Side-chain replacements in a minibinder directed at NapD

The target is the chaperone NapD from Marinobacterium: MDERLHIASLIVYLRTRHLAGFRRWVTGFGNLEIAMESPEGKLVLVAELPSHGAINALLEQLQERPGVLNAVLVYHEELDASRCEEPLPQPATATDVVRIAGES

The starting design is a helical minibinder of 78 residues: SELEERIRRLKEKSERTMARINDMSYSRLRKVLRSMRRELREIRRKLNGSESERELFAEAERLIRRIQIVFRTLRIFR

Modelled complex:
Amino acid sequence: MDERLHIASLIVYLRTRHLAGFRRWVTGFGNLEIAMESPEGKLVLVAELPSHGAINALLEQLQERPGVLNAVLVYHEELDASRCEEPLPQPATATDVVRIAGES
Amino acid sequence: SELEERIRRLKEKSERTMARINDMSYSRLRKVLRSMRRELREIRRKLNGSESERELFAEAERLIRRIQIVFRTLRIFR
């Protein structure tokens, strides 16, 4: 199981008559959700994916969906101990080696 | 444990926030997010515990990171 996650936000512009079908299609992913909708068909999607390549593949699939006018990546973050605000050498449960020395 | 209860409450708050995010004002969301990130940091400093605490913390952190990225996106969206 990969400990690293890529979290991305995307904006999708969609013709509103396709919204019901789009929502249904999104539920098929399990790792993709619609966080925001506007009445004009502007949507914010959030995805958790295993790689940068998976994000690119998602964008291609979105752009191919019926009624999608545009899909753009807005933000991309990688969740990783080395990239946290406090760069911890390991998760706190990893036998208390470095973390005890530095943070207790 | 007391720490586990704090993590559970934080996770529940995060879930409610995400469920309501479409209806929250920008300034309200900012304040809630700041509070959750502060609590997350404080809990992280105290994580010395069991595998269950670590797993629960990771779940809460994932949720809060998702809220954060939506929040940043709203600056462009709205």

The site lies on the target's β-strands. The binder's third helix supplies most of the initial interface: its I69, T73 and F77 cover a largely nonpolar surface that includes target I7, I11, V44 and Y75, while its R66 pairs with the acidic target residues E33 and E48. All structures and outcomes here are computed, with no experimental affinity measurement behind them. Each design is made from, and compared with, the best so far, called the template.

1. N22Q, R37L, R65S and Q68R together are predicted to strengthen binding. In the first helix, the longer Q22 stays against target M36 and adds a hydrogen bond to the backbone of target E37. In the third, R68 forms a salt bridge with target E77 where glutamine had no stable partner. S65 largely gives up target L79, and L37 makes no lasting contact. The new polar interactions may explain the gain, although the pose also shifts. This design becomes the template.

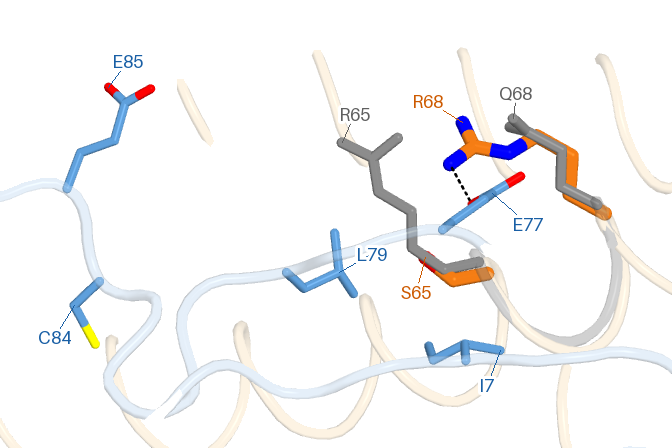
R65S and Q68R near target I7, E77 and L79, with old side chains gray, new ones orange and target residues blue. These views use one predicted model apiece and draw its polar contacts as dashes; only those that persist from model to model count as bonds in the text.

2. With R66K and L74I, the design comes out ahead in the prediction. Lysine preserves the salt bridges to target E33 and E48 and regains a contact with target I7 that the previous design had lost. I74 meets target M36 as leucine did. Lysine may fit better where a nonpolar surface borders acidic groups, though the replacements are not separated. Both are carried forward.

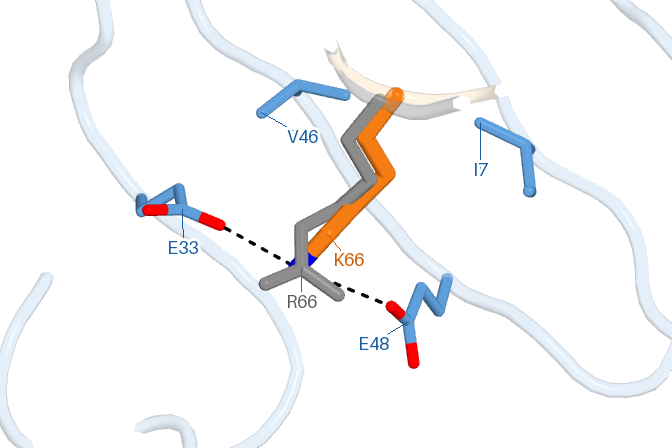
R66K among target I7, E33, V46 and E48.

3. The combination R62Y, I69L, I74M and F77G is predicted to be severely damaging. No reliable pose emerges, so only the template's contacts can be read. There, R62 pairs with target E48, I69 covers target I7 to S9, and F77 spans target M36 to S38 and K42 to V44. Removing that broad aromatic ring is a plausible cause, but the other replacements may contribute.

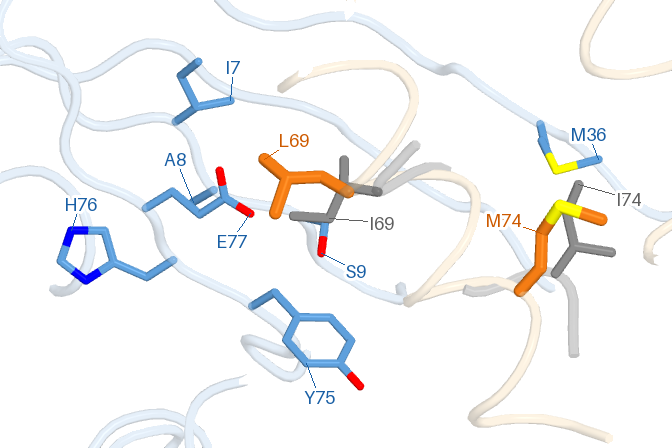
I69L and I74M with target I7, S9, M36 and Y75.

4. R72K with R75P is superior by the score. K72 retains the contact with target Y75 and the salt bridge to target E77, and also reaches target P89. Position 75 has no stable target contact before or after. Meanwhile, binder Y26, L37 and R44 in the second helix gain target P91, C84 and A81, respectively. Proline may reshape the end of the third helix and favor this wider interface, but its role is not isolated. The template takes both replacements.

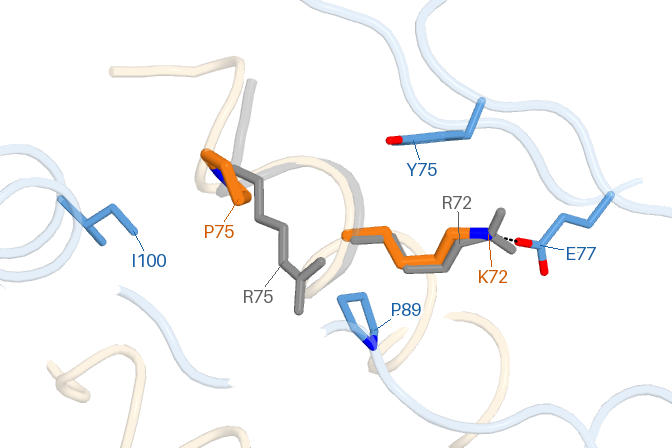
R72K and R75P near target Y75, E77 and P89, with the old binder overlaid on the new pose.

5. Q22V and I69L are jointly predicted to weaken binding. The short, nonpolar valine loses the hydrogen bond to target E37 and only grazes target M36. L69 keeps most of isoleucine's neighbors, but both it and binder T73 lose their packing against target S9. Either change could account for the decline, and neither is kept.

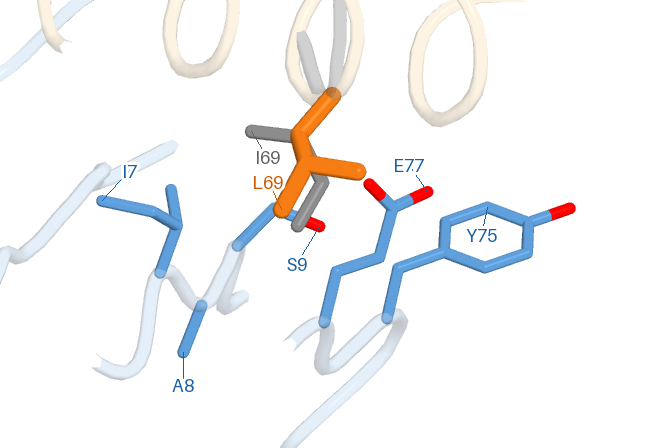
I69L beside target I7, A8, S9 and Y75, with the old binder superposed on the new pose.

6. The design carrying M18N, Q22M, Y26H and I69L comes out behind in the prediction. M22 reaches target M36 and E37 but cannot donate glutamine's hydrogen bond. H26 loses target P91, L69 again misses target S9, and position 18 remains marginal. The binder's K72 also loses its salt bridge. Restoring length at position 22 is apparently not enough in this combination.

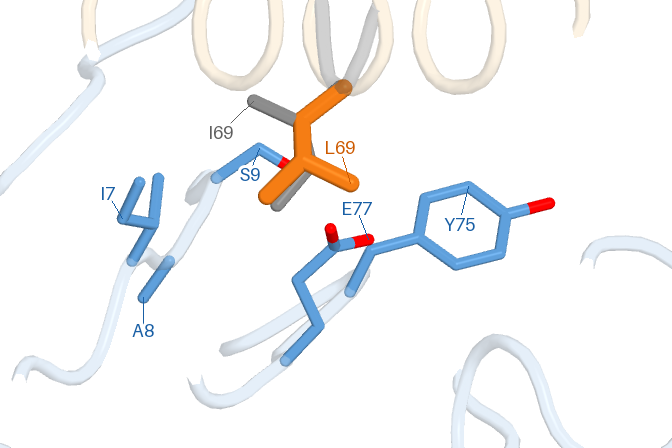
I69L with target I7, S9, Y75 and E77, the old binder laid over the new pose.

7. R30L with F77L is inferior by the score. L30 loses arginine's contact with target L88 and its hydrogen bond to the backbone of target P89. L77 keeps the backbone hydrogen bond to target K42 and touches target I11, but no longer reaches target M36, E37 or L43. Binder Y26 and F71 also release the target's proline-rich loop. Reduced coverage in either region could explain the result.

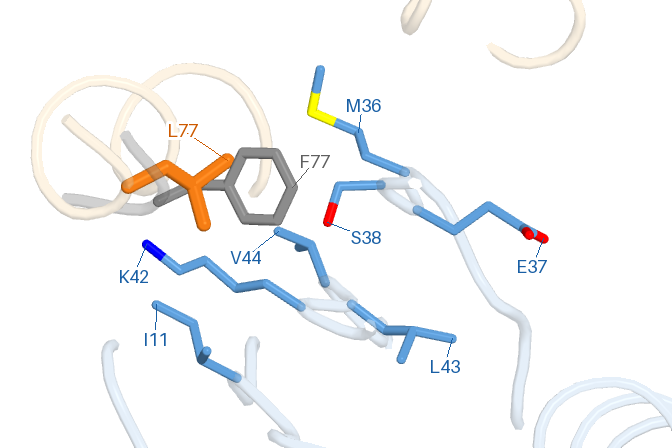
F77L among target I11, M36, E37, K42 and V44.

8. I21L and L40F are predicted to be tolerated, with no clear gain. Position 21 only brushes target A35 and M36 with either side chain, and F40 rests against target C84 as leucine did. The larger ring finds no new partner, and the template stands.

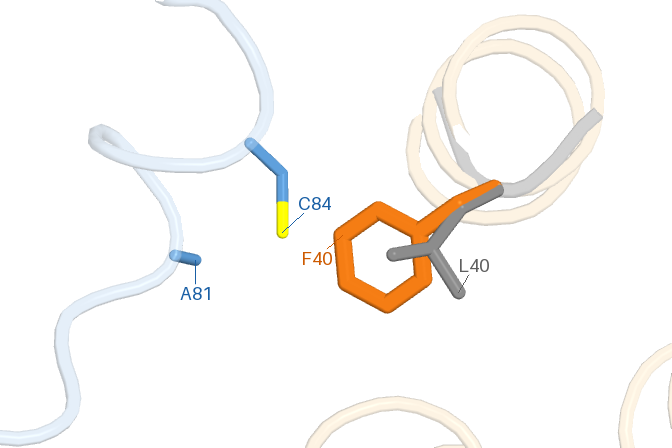
L40F next to target A81 and C84.

9. Pairing I21L with E61V leaves predicted binding about the same. L21 is again peripheral, while position 61 exchanges target L79 for target A81. The glutamate has no salt bridge to the target in the template, which may be why its charge is dispensable. Neither replacement is adopted.

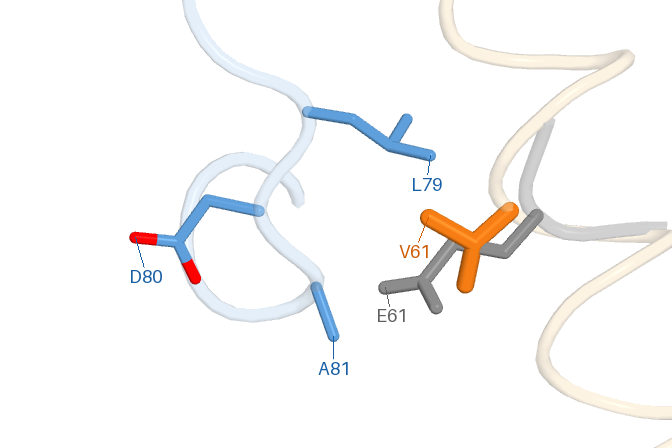
E61V near target L79, D80 and A81.

10. R34G with I69V is roughly level with the template by the score. Glycine gives up target L88. V69 loses target A8 but holds target I7, S9, Y75 and E77, and binder S65 gains a hydrogen bond to target E77. Valine, β-branched like isoleucine, keeps the S9 contact that leucine loses, suggesting that shape matters here. The template is retained.

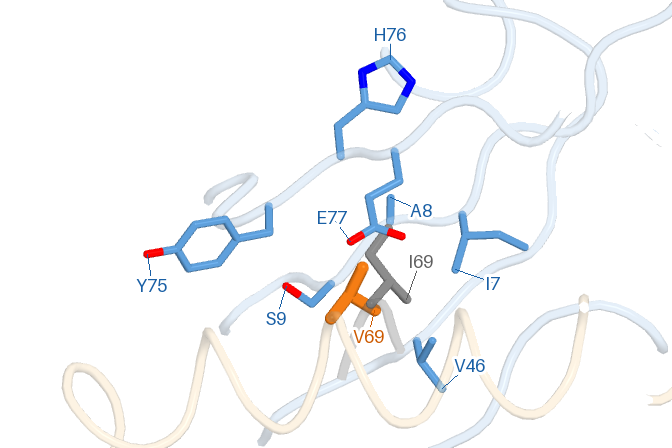
I69V against target I7, S9, Y75 and E77.

11. The prediction scarcely changes with R68Q and F71Y. In the present template, R68 pairs with target E86; glutamine forfeits that salt bridge but stays against target L88. Y71 preserves the ring's contacts with target L88 and P89 and adds a hydrogen bond to the P89 backbone. The loss and gain may cancel, or both may be minor. Neither replacement is carried forward.

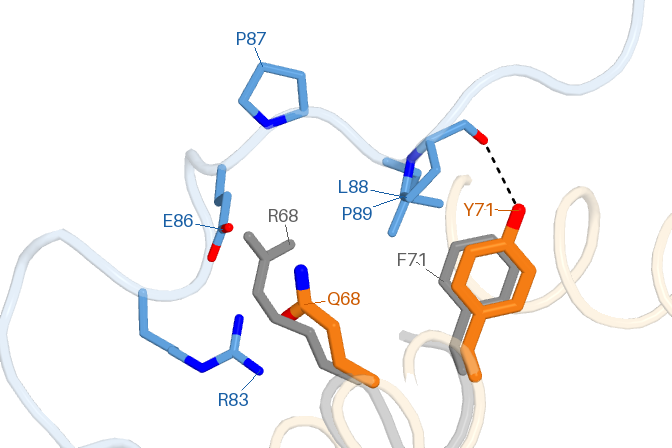
R68Q and F71Y alongside target E86, L88 and P89.

12. Y26Q with R62G is predicted to be damaging. Q26 no longer reaches target P91, while G62 loses target L5 and nearly all contact with target E48. Binder R44, E61 and F71 also shed contacts. Glycine may additionally loosen the third helix, although the effects of the two replacements cannot be separated.

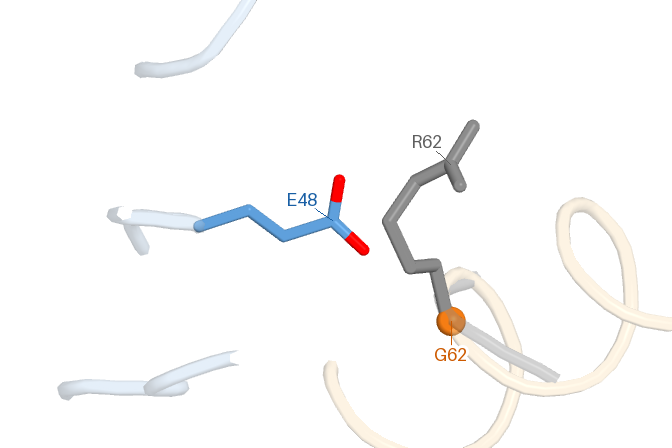
R62G near target E48, with the old binder overlaid on the new pose.

13. Q22I, R30N, R68M and R78Y put the design far behind in the prediction. I22 keeps target M36 but loses the hydrogen bond to target E37. N30 and M68 only skim target L88, giving up the hydrogen bond to target P89 and the salt bridge to target E86, respectively. Y78 loses a marginal touch on target K42. The simultaneous loss of several polar links probably underlies the large decline.

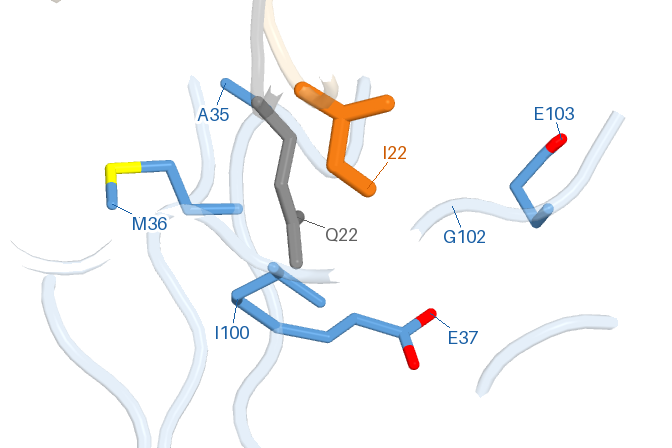
Q22I beside target A35, M36 and E37.

14. L37Y and K72R are predicted to be neutral overall. Y37 loses leucine's contacts with target C84 and L88. R72 maintains target Y75 and the salt bridge to target E77, but not target P89. The pose shifts, and binder Y26, R30 and L33 lose packing against the loop. The contacts do not explain why this costs so little. The template is unchanged.

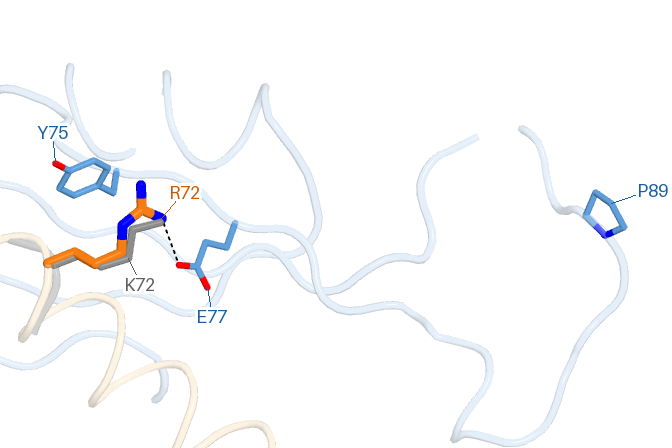
K72R with target Y75, E77 and P89.

15. M18W, R34M, E61N and I69F are predicted to weaken binding greatly. The binder cannot be placed with confidence, so its new contacts are unknown. Other replacements at positions 34 and 61 have been tolerated, which directs suspicion toward the bulky rings. F69 could crowd the surface between target I7 and Y75, and W18 could disturb the first helix's fit.

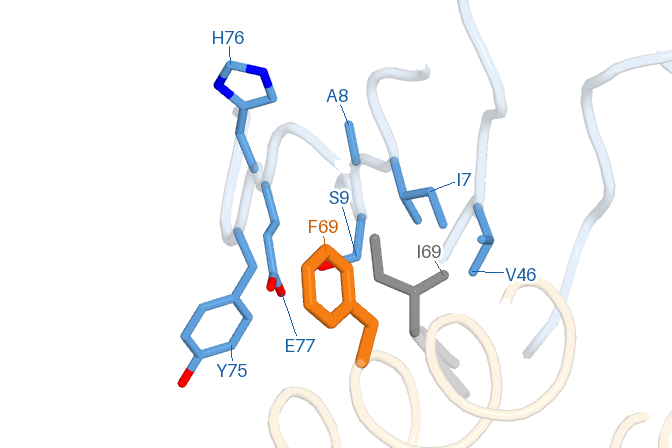
I69F among target I7, A8, S9 and Y75.

16. I21W with R68L is markedly inferior by the score. W21 makes fuller contact with target A35 and M36 and reaches target V98, but its binder neighbor Q22 loses target M36 and E37, moving its hydrogen bond to target A35. L68 loses the salt bridge to target E86, and binder R44 approaches the like-charged target R83. Since glutamine at 68 is tolerated alongside F71Y, the lost bridge may be only part of the cause; the tryptophan seems to displace useful contacts.

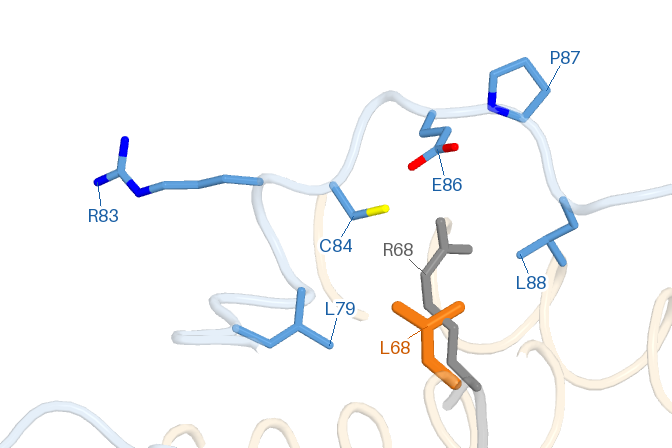
R68L near target C84, E86 and L88.

17. E61D with K72R produces no appreciable change in predicted binding. D61 trades contact with target L79 for a salt bridge to target R83. As in design 14, R72 keeps target Y75 and E77, the pose shifts, and binder Y26, R30 and L33 lose loop packing. The new charge pair brings no net benefit in this setting.

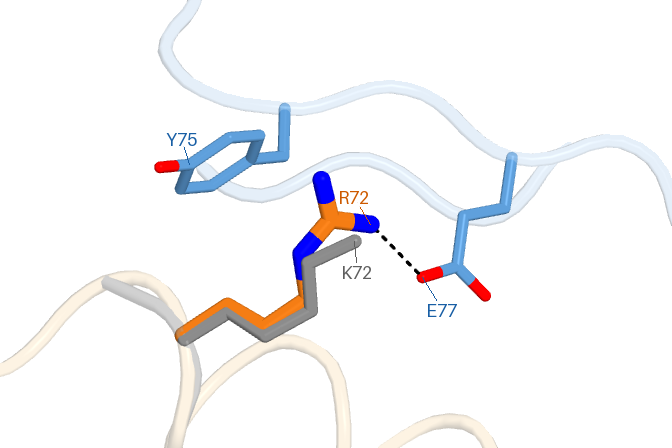
K72R beside target Y75 and E77, with the old binder superposed on the new pose.

The best design overall is design 4, which carries N22Q, R37L, R65S, R66K, Q68R, R72K, L74I and R75P. It is far superior to the starting design by the score, and its interface is predicted with confidence.

Its sequence is: SELEERIRRLKEKSERTMARIQDMSYSRLRKVLRSMLRELREIRRKLNGSESERELFAEAERLISKIRIVFKTIPIFR

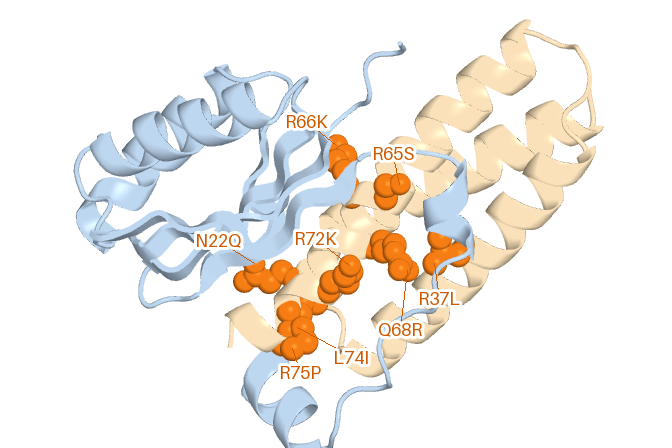
The final complex, with the target pale blue, the binder pale orange and side chains that differ from the start as orange spheres.

The predictions favor a binder whose third helix fits closely against the target's strands. Its position 69 suits a β-branched residue, isoleucine or valine, over target I7, S9 and Y75. Binder T73 hydrogen-bonds to target S9, V70 and I74 cover target M36, and F77 provides a broad ring beside target K42 to V44; of these, T73 and V70 are never varied. Around this core, positive side chains at binder positions 66 and 72 match target E33 and E48, and target E77, respectively. Glutamine is favored at binder position 22, where it reaches the backbone of target E37.

The target's segment from A81 to P91 offers a second surface, met by the binder's second helix and by its R68 and F71. Individual contacts there can be lost at little predicted cost, and binder positions 34, 37, 40 and 61 accept some variation. The predictions argue against nonpolar residues at binder positions 22 and 68, leucine or phenylalanine at 69, tryptophan at 18 or 21, smaller side chains at 26, 30 and 77, and loss of arginine at 62. Each of these cautions is an inference from replacements made in combination.